How does a small protein grip a surface where greasy side chains are mixed with polar groups? This site, on the formaldehyde activating enzyme (D-arabino-3-hexulose 6-phosphate formaldehyde lyase) from Collimonas, spans helices, strands and loops. A binder has to cover its nonpolar parts without stranding groups that would otherwise hydrogen-bond to water.

Target sequence: MIKIGEGFCGSGPNAAHINLFLGPKNGPMGTATVTAASSPGPGHIPFQAVLKPNMPVKPTTVFIGKAVLTTPNHENMTWGPAQAGVAYGVTKALLDGVLPPEAEDEWIAVAAVWVNPQADDADQVYANNCEATYLAAQRALAKGWPSRKELAEALGSISNPFYTPKK

Starting minibinder, 87 residues: GEEEREDYRQAVMVLLYLNMPALEENKKDPKKREEVVQKITDFVYPFLGNEKLVGQVRAALNAFADKEEPQDIDAGVAEVKRIVRAN

Modelled complex:
């Protein structure tokens, strides 16, 4: 069993876009994560998200950037505030009961995170990733999300970090 | 059952998101690129059970990697997803 959610927060270069995958580590989720951990290259080694030095996120959360890191600033924004936002969002989801209590010790999470190469405000990147990660967790665990009502409403407000239709 | 098959399809999605950045980064290094392509195709082979479909996945990954311009990871993942879910 793998739960999947997507979260999106903010606009412009500091917007957050998260794909979140969660499930028992003794199953397909764990198998896929271990297989991926053998990837070559330092920019694509899965990174375990932490709340502080020596304090891992629970459930164990693997962080991966969706964009190829291009500059020292892009690296800093990805590994610093974006990772911190993911750590916050997963932890809050656990503590708020969005995740079931067994997730703490029995699940693994993967957060695939896109950070804009033009990101320029670390605090906005952090805040947007906090909210996007929490939303992704809610959506991953929500039965029947999006509802048909939410789908219909979305037709009037379609957007993504790269494009917002004119009205 | 169908629940088990859906779990494996979703595991392929996780693997793709964890490996497509490496594929994009290494697309001009034939050895490293092939290592990534082979890792993905080896993972999907037990789920697809069909050399034709595995060949389609391999072709999609190579088409993604053959493009000179930086590619949208989400678009590359979506194409492989379409192949996997068609079966």
């Amino acid at each position: 069993m793998i739960k999947i959610g997507e979260g999106f927060c903010g606009s412009g270069p500091n917007a957050a876009h998260i794909n979140l995958f969660l499930g028992p580590k003794n199953g397909p989720m764990g198998t896929a994560t271990v297989t991926a951990a053998s990837s070559p290259g330092p920019g694509h080694i899965p990174f375990q998200a932490v709340l502080k030095p020596n304090m891992p996120v629970k459930p164990t959360t693997v962080f991966i950037g969706k964009a190829v890191l291009t500059t020292p600033n892009h690296e800093n924004m990805t590994w610093g505030p974006a990772q911190a936002g993911v750590a916050y969002g997963v932890t809050k989801a656990l503590l708020d009961g969005v995740l079931p209590p067994e997730a703490e010790d029995e699940w693994i999470a993967v957060a695939a995170v896109w950070v804009n190469p033009q990101a320029d405000d670390a605090d906005q990147v952090y805040a947007n990733n906090c909210e996007a990660t929490y939303l992704a967790a809610q959506r991953a665990l929500a039965k029947g999300w999006p509802s048909r009502k939410e789908l219909a409403e979305a037709l009037g407000s379609i957007s993504n970090p790269f494009y917002t239709p004119k009205k | 059952g169908e629940e088990e098959r859906e779990d494996y399809r979703q595991a392929v999605m996780v693997l793709l998101y964890l490996n497509m950045p490496a594929l994009e980064e290494n697309k001009k290094d034939p050895k490293k690129r092939e290592e990534v392509v082979q890792k993905i195709t080896d993972f999907v082979y037990p789920f697809l059970g069909n050399e034709k479909l595995v060949g389609q996945v391999r072709a999609a990954l190579n088409a993604f990697a053959d493009k000179e311009e930086p590619q949208d990871i989400d678009a590359g993942v979506a194409e492989v997803k379409r192949i996997v879910r068609a079966n």

Every effect described here rests on how a structure prediction model rates the interface, so structures and outcomes alike are computed, not measured. Each variant is built on the running best and compared with it. Residues belong to the binder unless marked as the target's.

## Variant 1: P21→T

Problem: The starting design has no reliable docked arrangement, so the partners of P21, in helix 1, are unknown. What does P21→T do?

Solution: Predicted affinity decreases, and the start remains the running best. The variant cannot be placed reliably either, so no contacts explain the result.

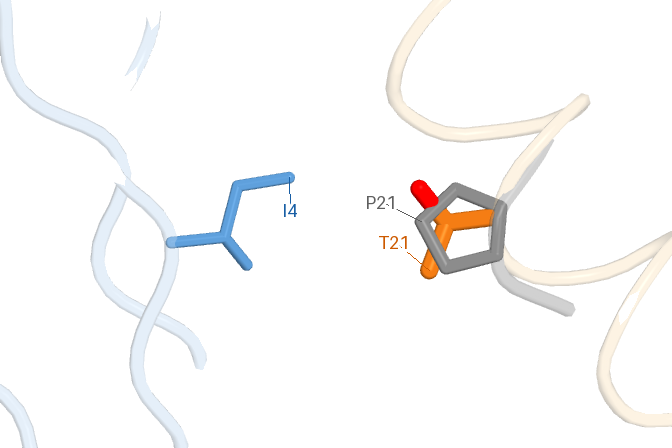
P21→T near target I4, with the old binder laid onto the new pose; the old side chain is gray, the new one orange and target residues blue. Dashes in these pictures mark polar contacts in a single prediction; the discussion ignores those that don't recur across predictions.

## Variant 2: V14→I

Problem: V14, also in helix 1, has no assignable contacts. Does the extra carbon of V14→I matter?

Solution: It brings a predicted gain, and this becomes the running best. The binder now docks, with I14 against target F21, M29 and V110. Reaching this hydrophobic patch probably helps settle this particular sequence.

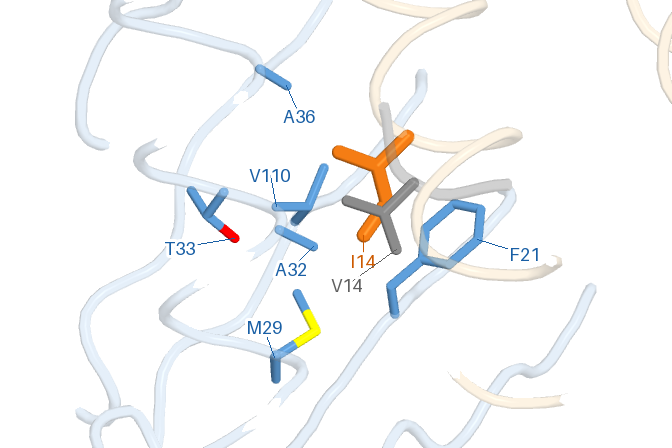
V14→I among target F21, M29, A32, T33, A36 and V110.

## Variant 3: Y17→L/E25→V/K32→R/E35→D

Problem: In helix 1, Y17 lies against target N19, F21, K66 and A112, and E25 meets target V68. In helix 2, K32 and E35 touch target P42. What happens when all four change?

Solution: The set is predicted to be severely damaging, and no dependable pose remains. Losing the broad tyrosine ring is a plausible cause, but it is not tested alone.

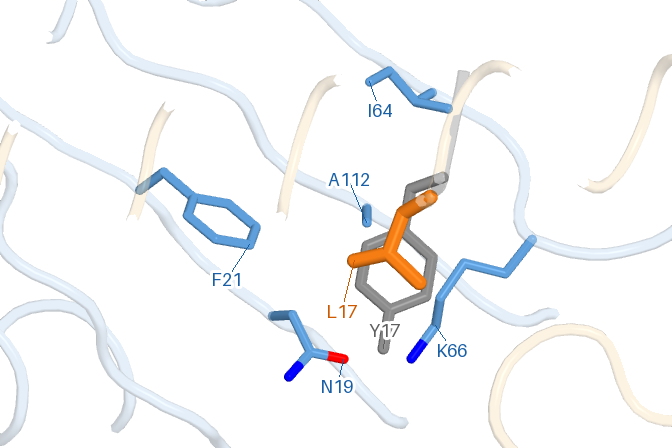
Y17→L, laid onto the earlier pose, with target N19, F21, I64, K66 and A112.

## Variant 4: P21→T with I14

Problem: In the running best, P21 rests on target H44. How does P21→T fare here?

Solution: Predicted affinity decreases sharply, and the binder loses its defined placement. Proline's rigidity may support a local shape that this version of the binder depends on.

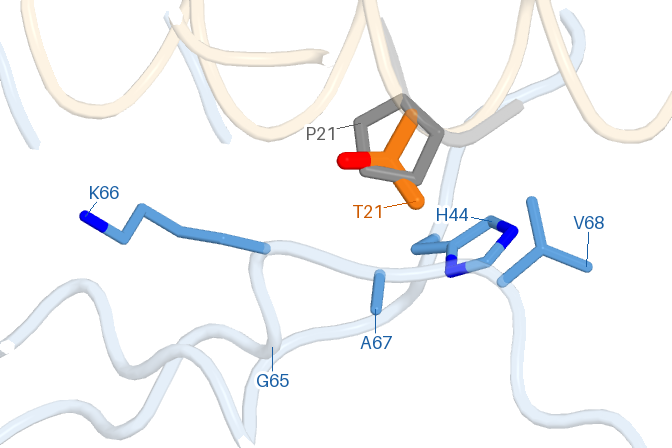
P21→T, overlaid on the earlier pose, with target H44, G65, K66, A67 and V68.

## Variant 5: E35→Q

Problem: E35 touches target P42. What follows when E35→Q removes its charge?

Solution: The mutation is predicted to be tolerated, with essentially no change, and is not kept. Q35 makes no consistent target contact, suggesting that this position contributes little.

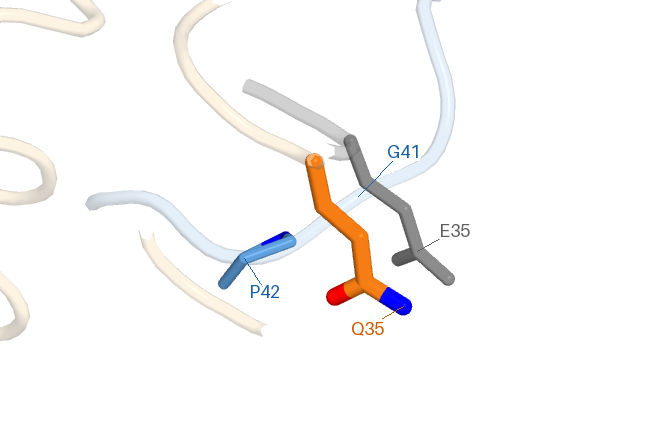
E35→Q near target G41 and P42.

## Variant 6: M13→W

Problem: M13, in helix 1, sits against the target's strand residues I4 and F21. How does a tryptophan compare?

Solution: The result is a large predicted loss, with no trustworthy docking. A rigid indole may not fit where flexible methionine can adapt.

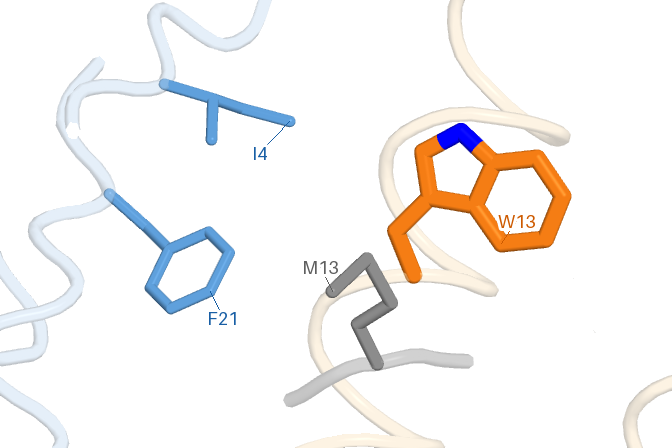
M13→W beside target I4 and F21.

## Variant 7: Y17→I/K32→R/E35→D/F43→G

Problem: Y17 covers target N19, F21, K66 and A112. In helix 2, K32 and E35 meet target P42, and F43 meets target T35. What does this combination do?

Solution: Predicted affinity decreases steeply, and the pose becomes uncertain. Removing two aromatic rings could cost packing, and glycine could loosen helix 2, though the effects cannot be separated.

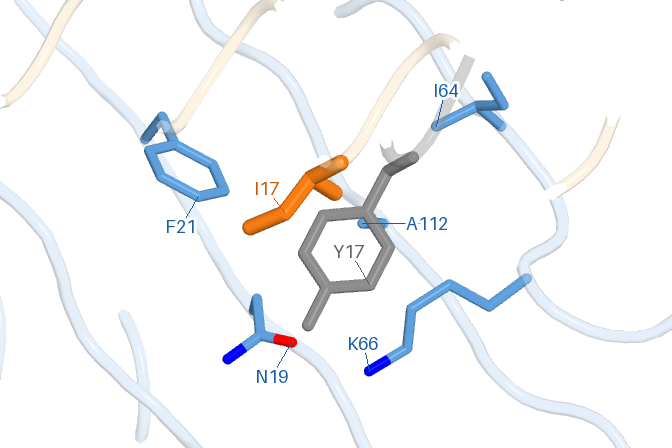
Y17→I with target N19, F21, I64, K66 and A112.

## Variant 8: Q10→K/L15→F/P21→T/P46→E

Problem: Along helix 1, Q10 touches target I2 and I4, L15 target A36, and P21 target H44. P46, in helix 2, has no regular target partner. What comes of replacing them together?

Solution: A large predicted gain follows, and all four mutations are carried forward. K10 keeps the old contacts and hydrogen-bonds to the backbone of target I2. F15 spreads over target A32, T35 and A36. T21 touches target H44, A67 and V68 and hydrogen-bonds to the backbone of target G65, while E46 stays unengaged.

Elsewhere, Y8 and A11 replace D7 against target P28, and I14 reaches target I2, while Y17 leaves target N19 and E35 leaves target P42. Broader packing and new hydrogen bonds probably help, but no single mutation can take the credit. P21→T alone gives a predicted loss in both earlier settings, so its effect seems to depend on its company.

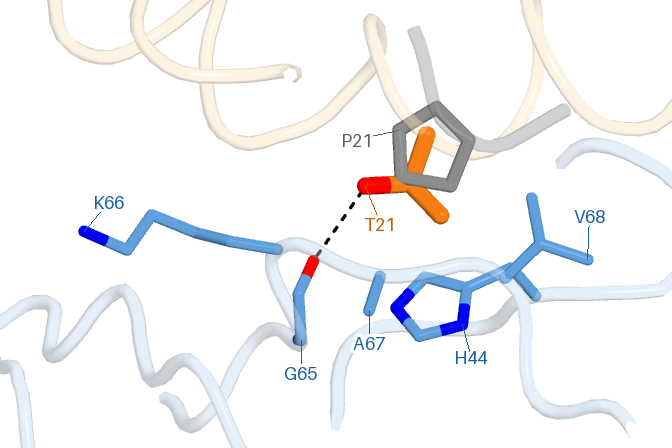
P21→T with target H44, G65, K66, A67 and V68.

## Variant 9: T21→Y

Problem: T21 nestles among target H44, A67 and V68, bonded to the backbone of target G65. What if its hydroxyl sits on a tyrosine ring instead?

Solution: T21→Y is predicted to be strongly damaging. Y21 keeps target A67 and V68 and bonds to the backbone of target L69, but gives up target H44 and G65. L18 also loses target P46, and E25 loses target H44 and V68. The ring probably pushes this stretch of helix out of position.

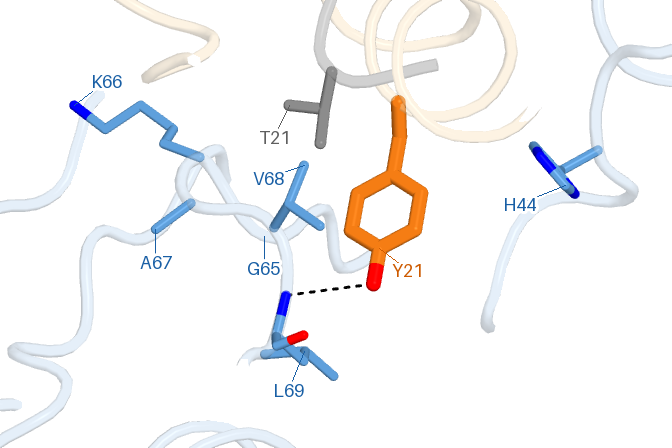
T21→Y with target H44, G65, K66, A67, V68 and L69.

## Variant 10: D7→Y

Problem: D7, early in helix 1, touches target M1 and hydrogen-bonds to the backbone of target M1 and I2. What is the effect of D7→Y?

Solution: Predicted affinity decreases greatly, and no clear binding mode survives. Tyrosine likely cannot reproduce the compact aspartate's hydrogen bonds.

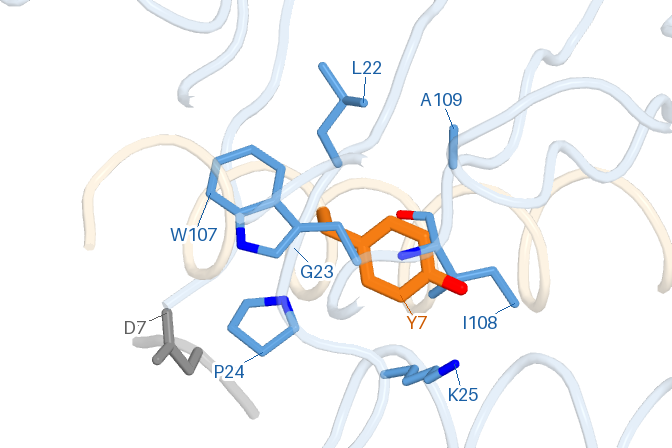
D7→Y, laid onto the earlier pose, with target L22, G23, P24, K25, W107, I108 and A109.

## Variant 11: K10→A

Problem: K10 lies along target I2 and I4 and bonds to the backbone of the former. What does shortening it to alanine do?

Solution: This is a predicted loss. A10 touches only target I2, without the hydrogen bond. E35 and K39 pick up target P42, but I14, T21 and E25 each shed a contact. Lysine's reach and polar tip may both help seat helix 1.

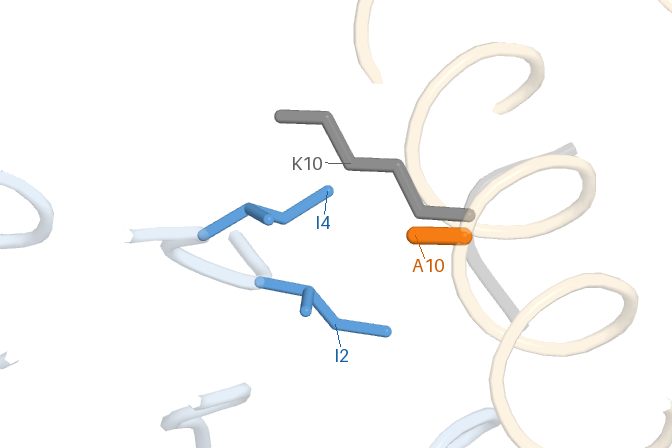
K10→A beside target I2 and I4.

## Variant 12: K10→L

Problem: K10's partners, target I2 and I4, are hydrophobic. How does leucine do between them?

Solution: Predicted affinity decreases, so K10 stays. Like alanine, L10 touches only target I2 and lacks the backbone bond. T21 loses target A67, and E25 loses target G43 and H44. Greasy bulk apparently cannot replace a long hydrogen-bond donor.

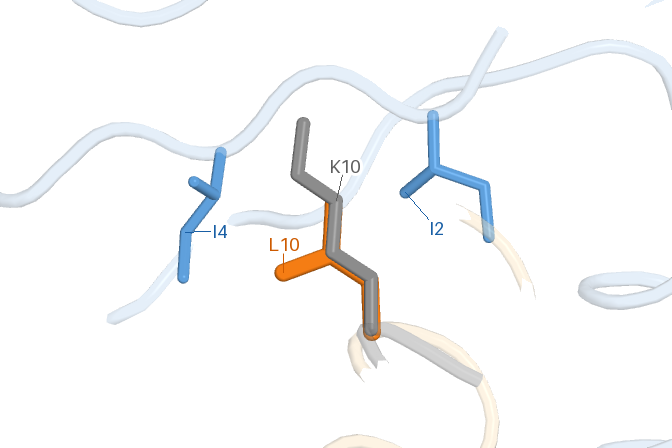
K10→L beside target I2 and I4.

## Variant 13: I14→A

Problem: I14 contacts target I2, F21, M29, A32 and V110. What happens when I14→A trims it to a methyl group?

Solution: The mutation is predicted to be advantageous and joins the running best. A14 retains only target F21, but D7 gains packing with target I2, Y17 with target N19 and L18 with target A32, while F43 loses target T35. A smaller residue may let the helix settle more closely. Isoleucine outranks valine in the starting sequence, so the preferred size probably depends on the surrounding interface.

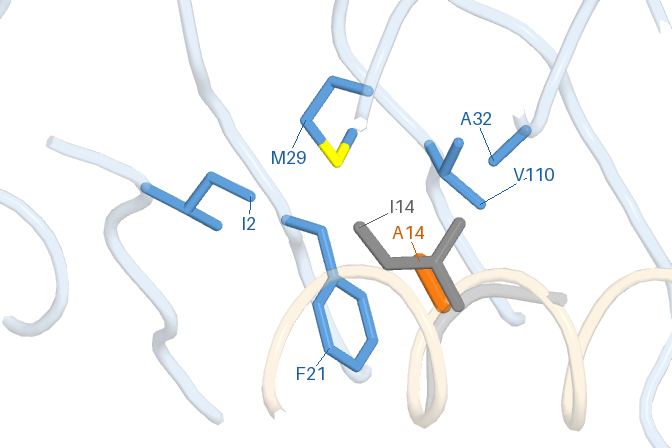
I14→A among target I2, F21, M29, A32 and V110.

## Variant 14: Y8→T/K10→Y/F15→Y/T21→N

Problem: Y8 meets target P28, K10 target I2 and I4, and F15 target A32, T35 and A36. T21 engages target H44, G65, A67 and V68. How does helix 1 take these four substitutions?

Solution: The predicted loss is large, and the binder has no settled position. Both hydrogen-bonding residues, K10 and T21, are replaced, which may contribute, but the cause is not isolated.

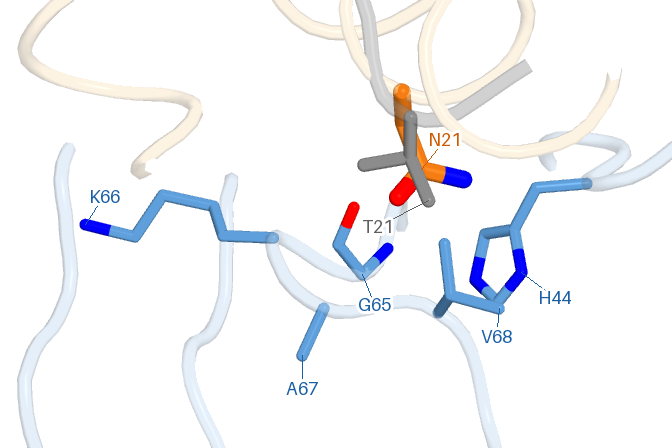
T21→N, overlaid on the earlier pose, with target H44, G65, K66, A67 and V68.

## Variant 15: D7→A

Problem: D7 now rests against target M1 and I2 and bonds to the latter's backbone. How does helix-friendly alanine compare?

Solution: D7→A is predicted to be highly damaging, leaving the docking unresolved. With both small and large replacements faring badly, the carboxylate itself probably matters.

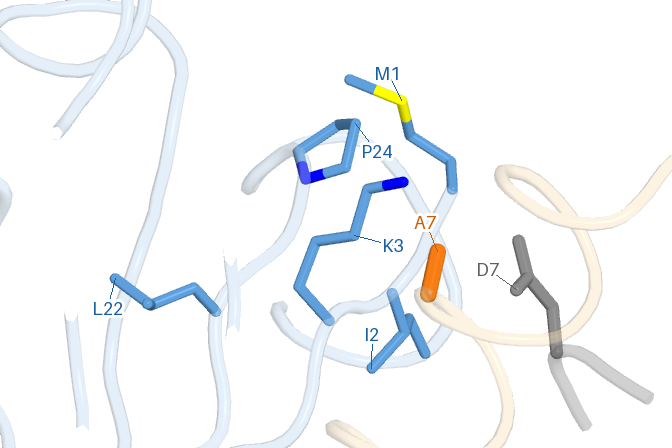
D7→A, laid onto the earlier pose, with target M1, I2, K3, L22 and P24.

## Variant 16: K10→W/T21→E/N26→Y/D74→Q

Problem: K10, T21 and N26 hydrogen-bond to the target's backbone at I2, G65 and P42, respectively. D74, in helix 4, forms a salt bridge with target K66. What does exchanging all four do?

Solution: Predicted affinity decreases drastically, and no credible pose emerges. Disturbing several polar links while adding bulk is a likely explanation, though each mutation's share is unknown.

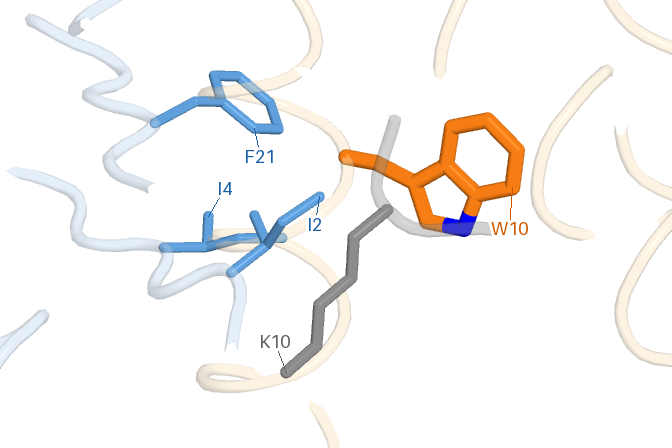
K10→W, overlaid on the earlier pose, with target I2, I4 and F21.

## What this target wants

The overall best is variant 13, a large predicted gain over the start. It carries Q10→K/V14→A/L15→F/P21→T/P46→E.

Final sequence: GEEEREDYRKAVMAFLYLNMTALEENKKDPKKREEVVQKITDFVYEFLGNEKLVGQVRAALNAFADKEEPQDIDAGVAEVKRIVRAN

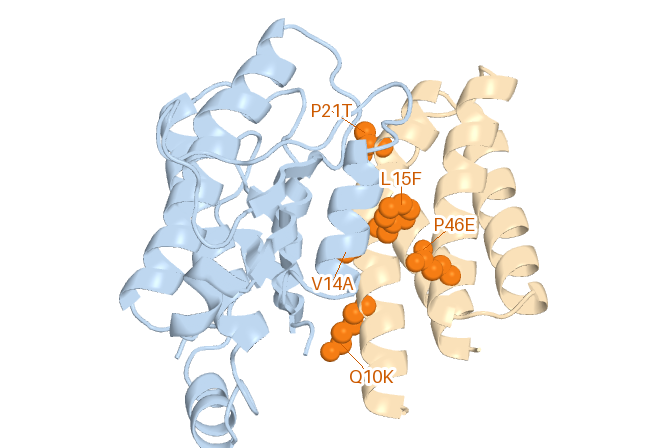
The final complex, with the target pale blue, the binder pale orange and side chains that differ from the start as orange spheres.

The predictions favor a helix 1 with a hydrophobic middle and polar anchors on either side. In the middle, flexible M13, small A14 and aromatic Y17 gather around target F21, with Y17 also hydrogen-bonding to target N19. F15 and L18 cover the target's helix around A32 and A36. On one side, D7's carboxylate and the long K10 appear suited to the backbone of target I2. On the other, compact T21, E25 and N26 bond to the target's loop backbone at G65, H44 and P42.

K39, F43 and F47 add packing from helix 2, and D74 pairs with target K66. These roles, like those of F15, Y17, L18, E25 and N26, rest on modelled contacts without support from single mutations. The charge at position 35 seems dispensable.

The predictions disfavor tryptophan at 13, tyrosine at 21, and replacements that remove the backbone hydrogen bonds at 7 or 10. Alanine at 14 and threonine at 21 are favored only in the setting shown here, so both are best chosen together with their neighbors.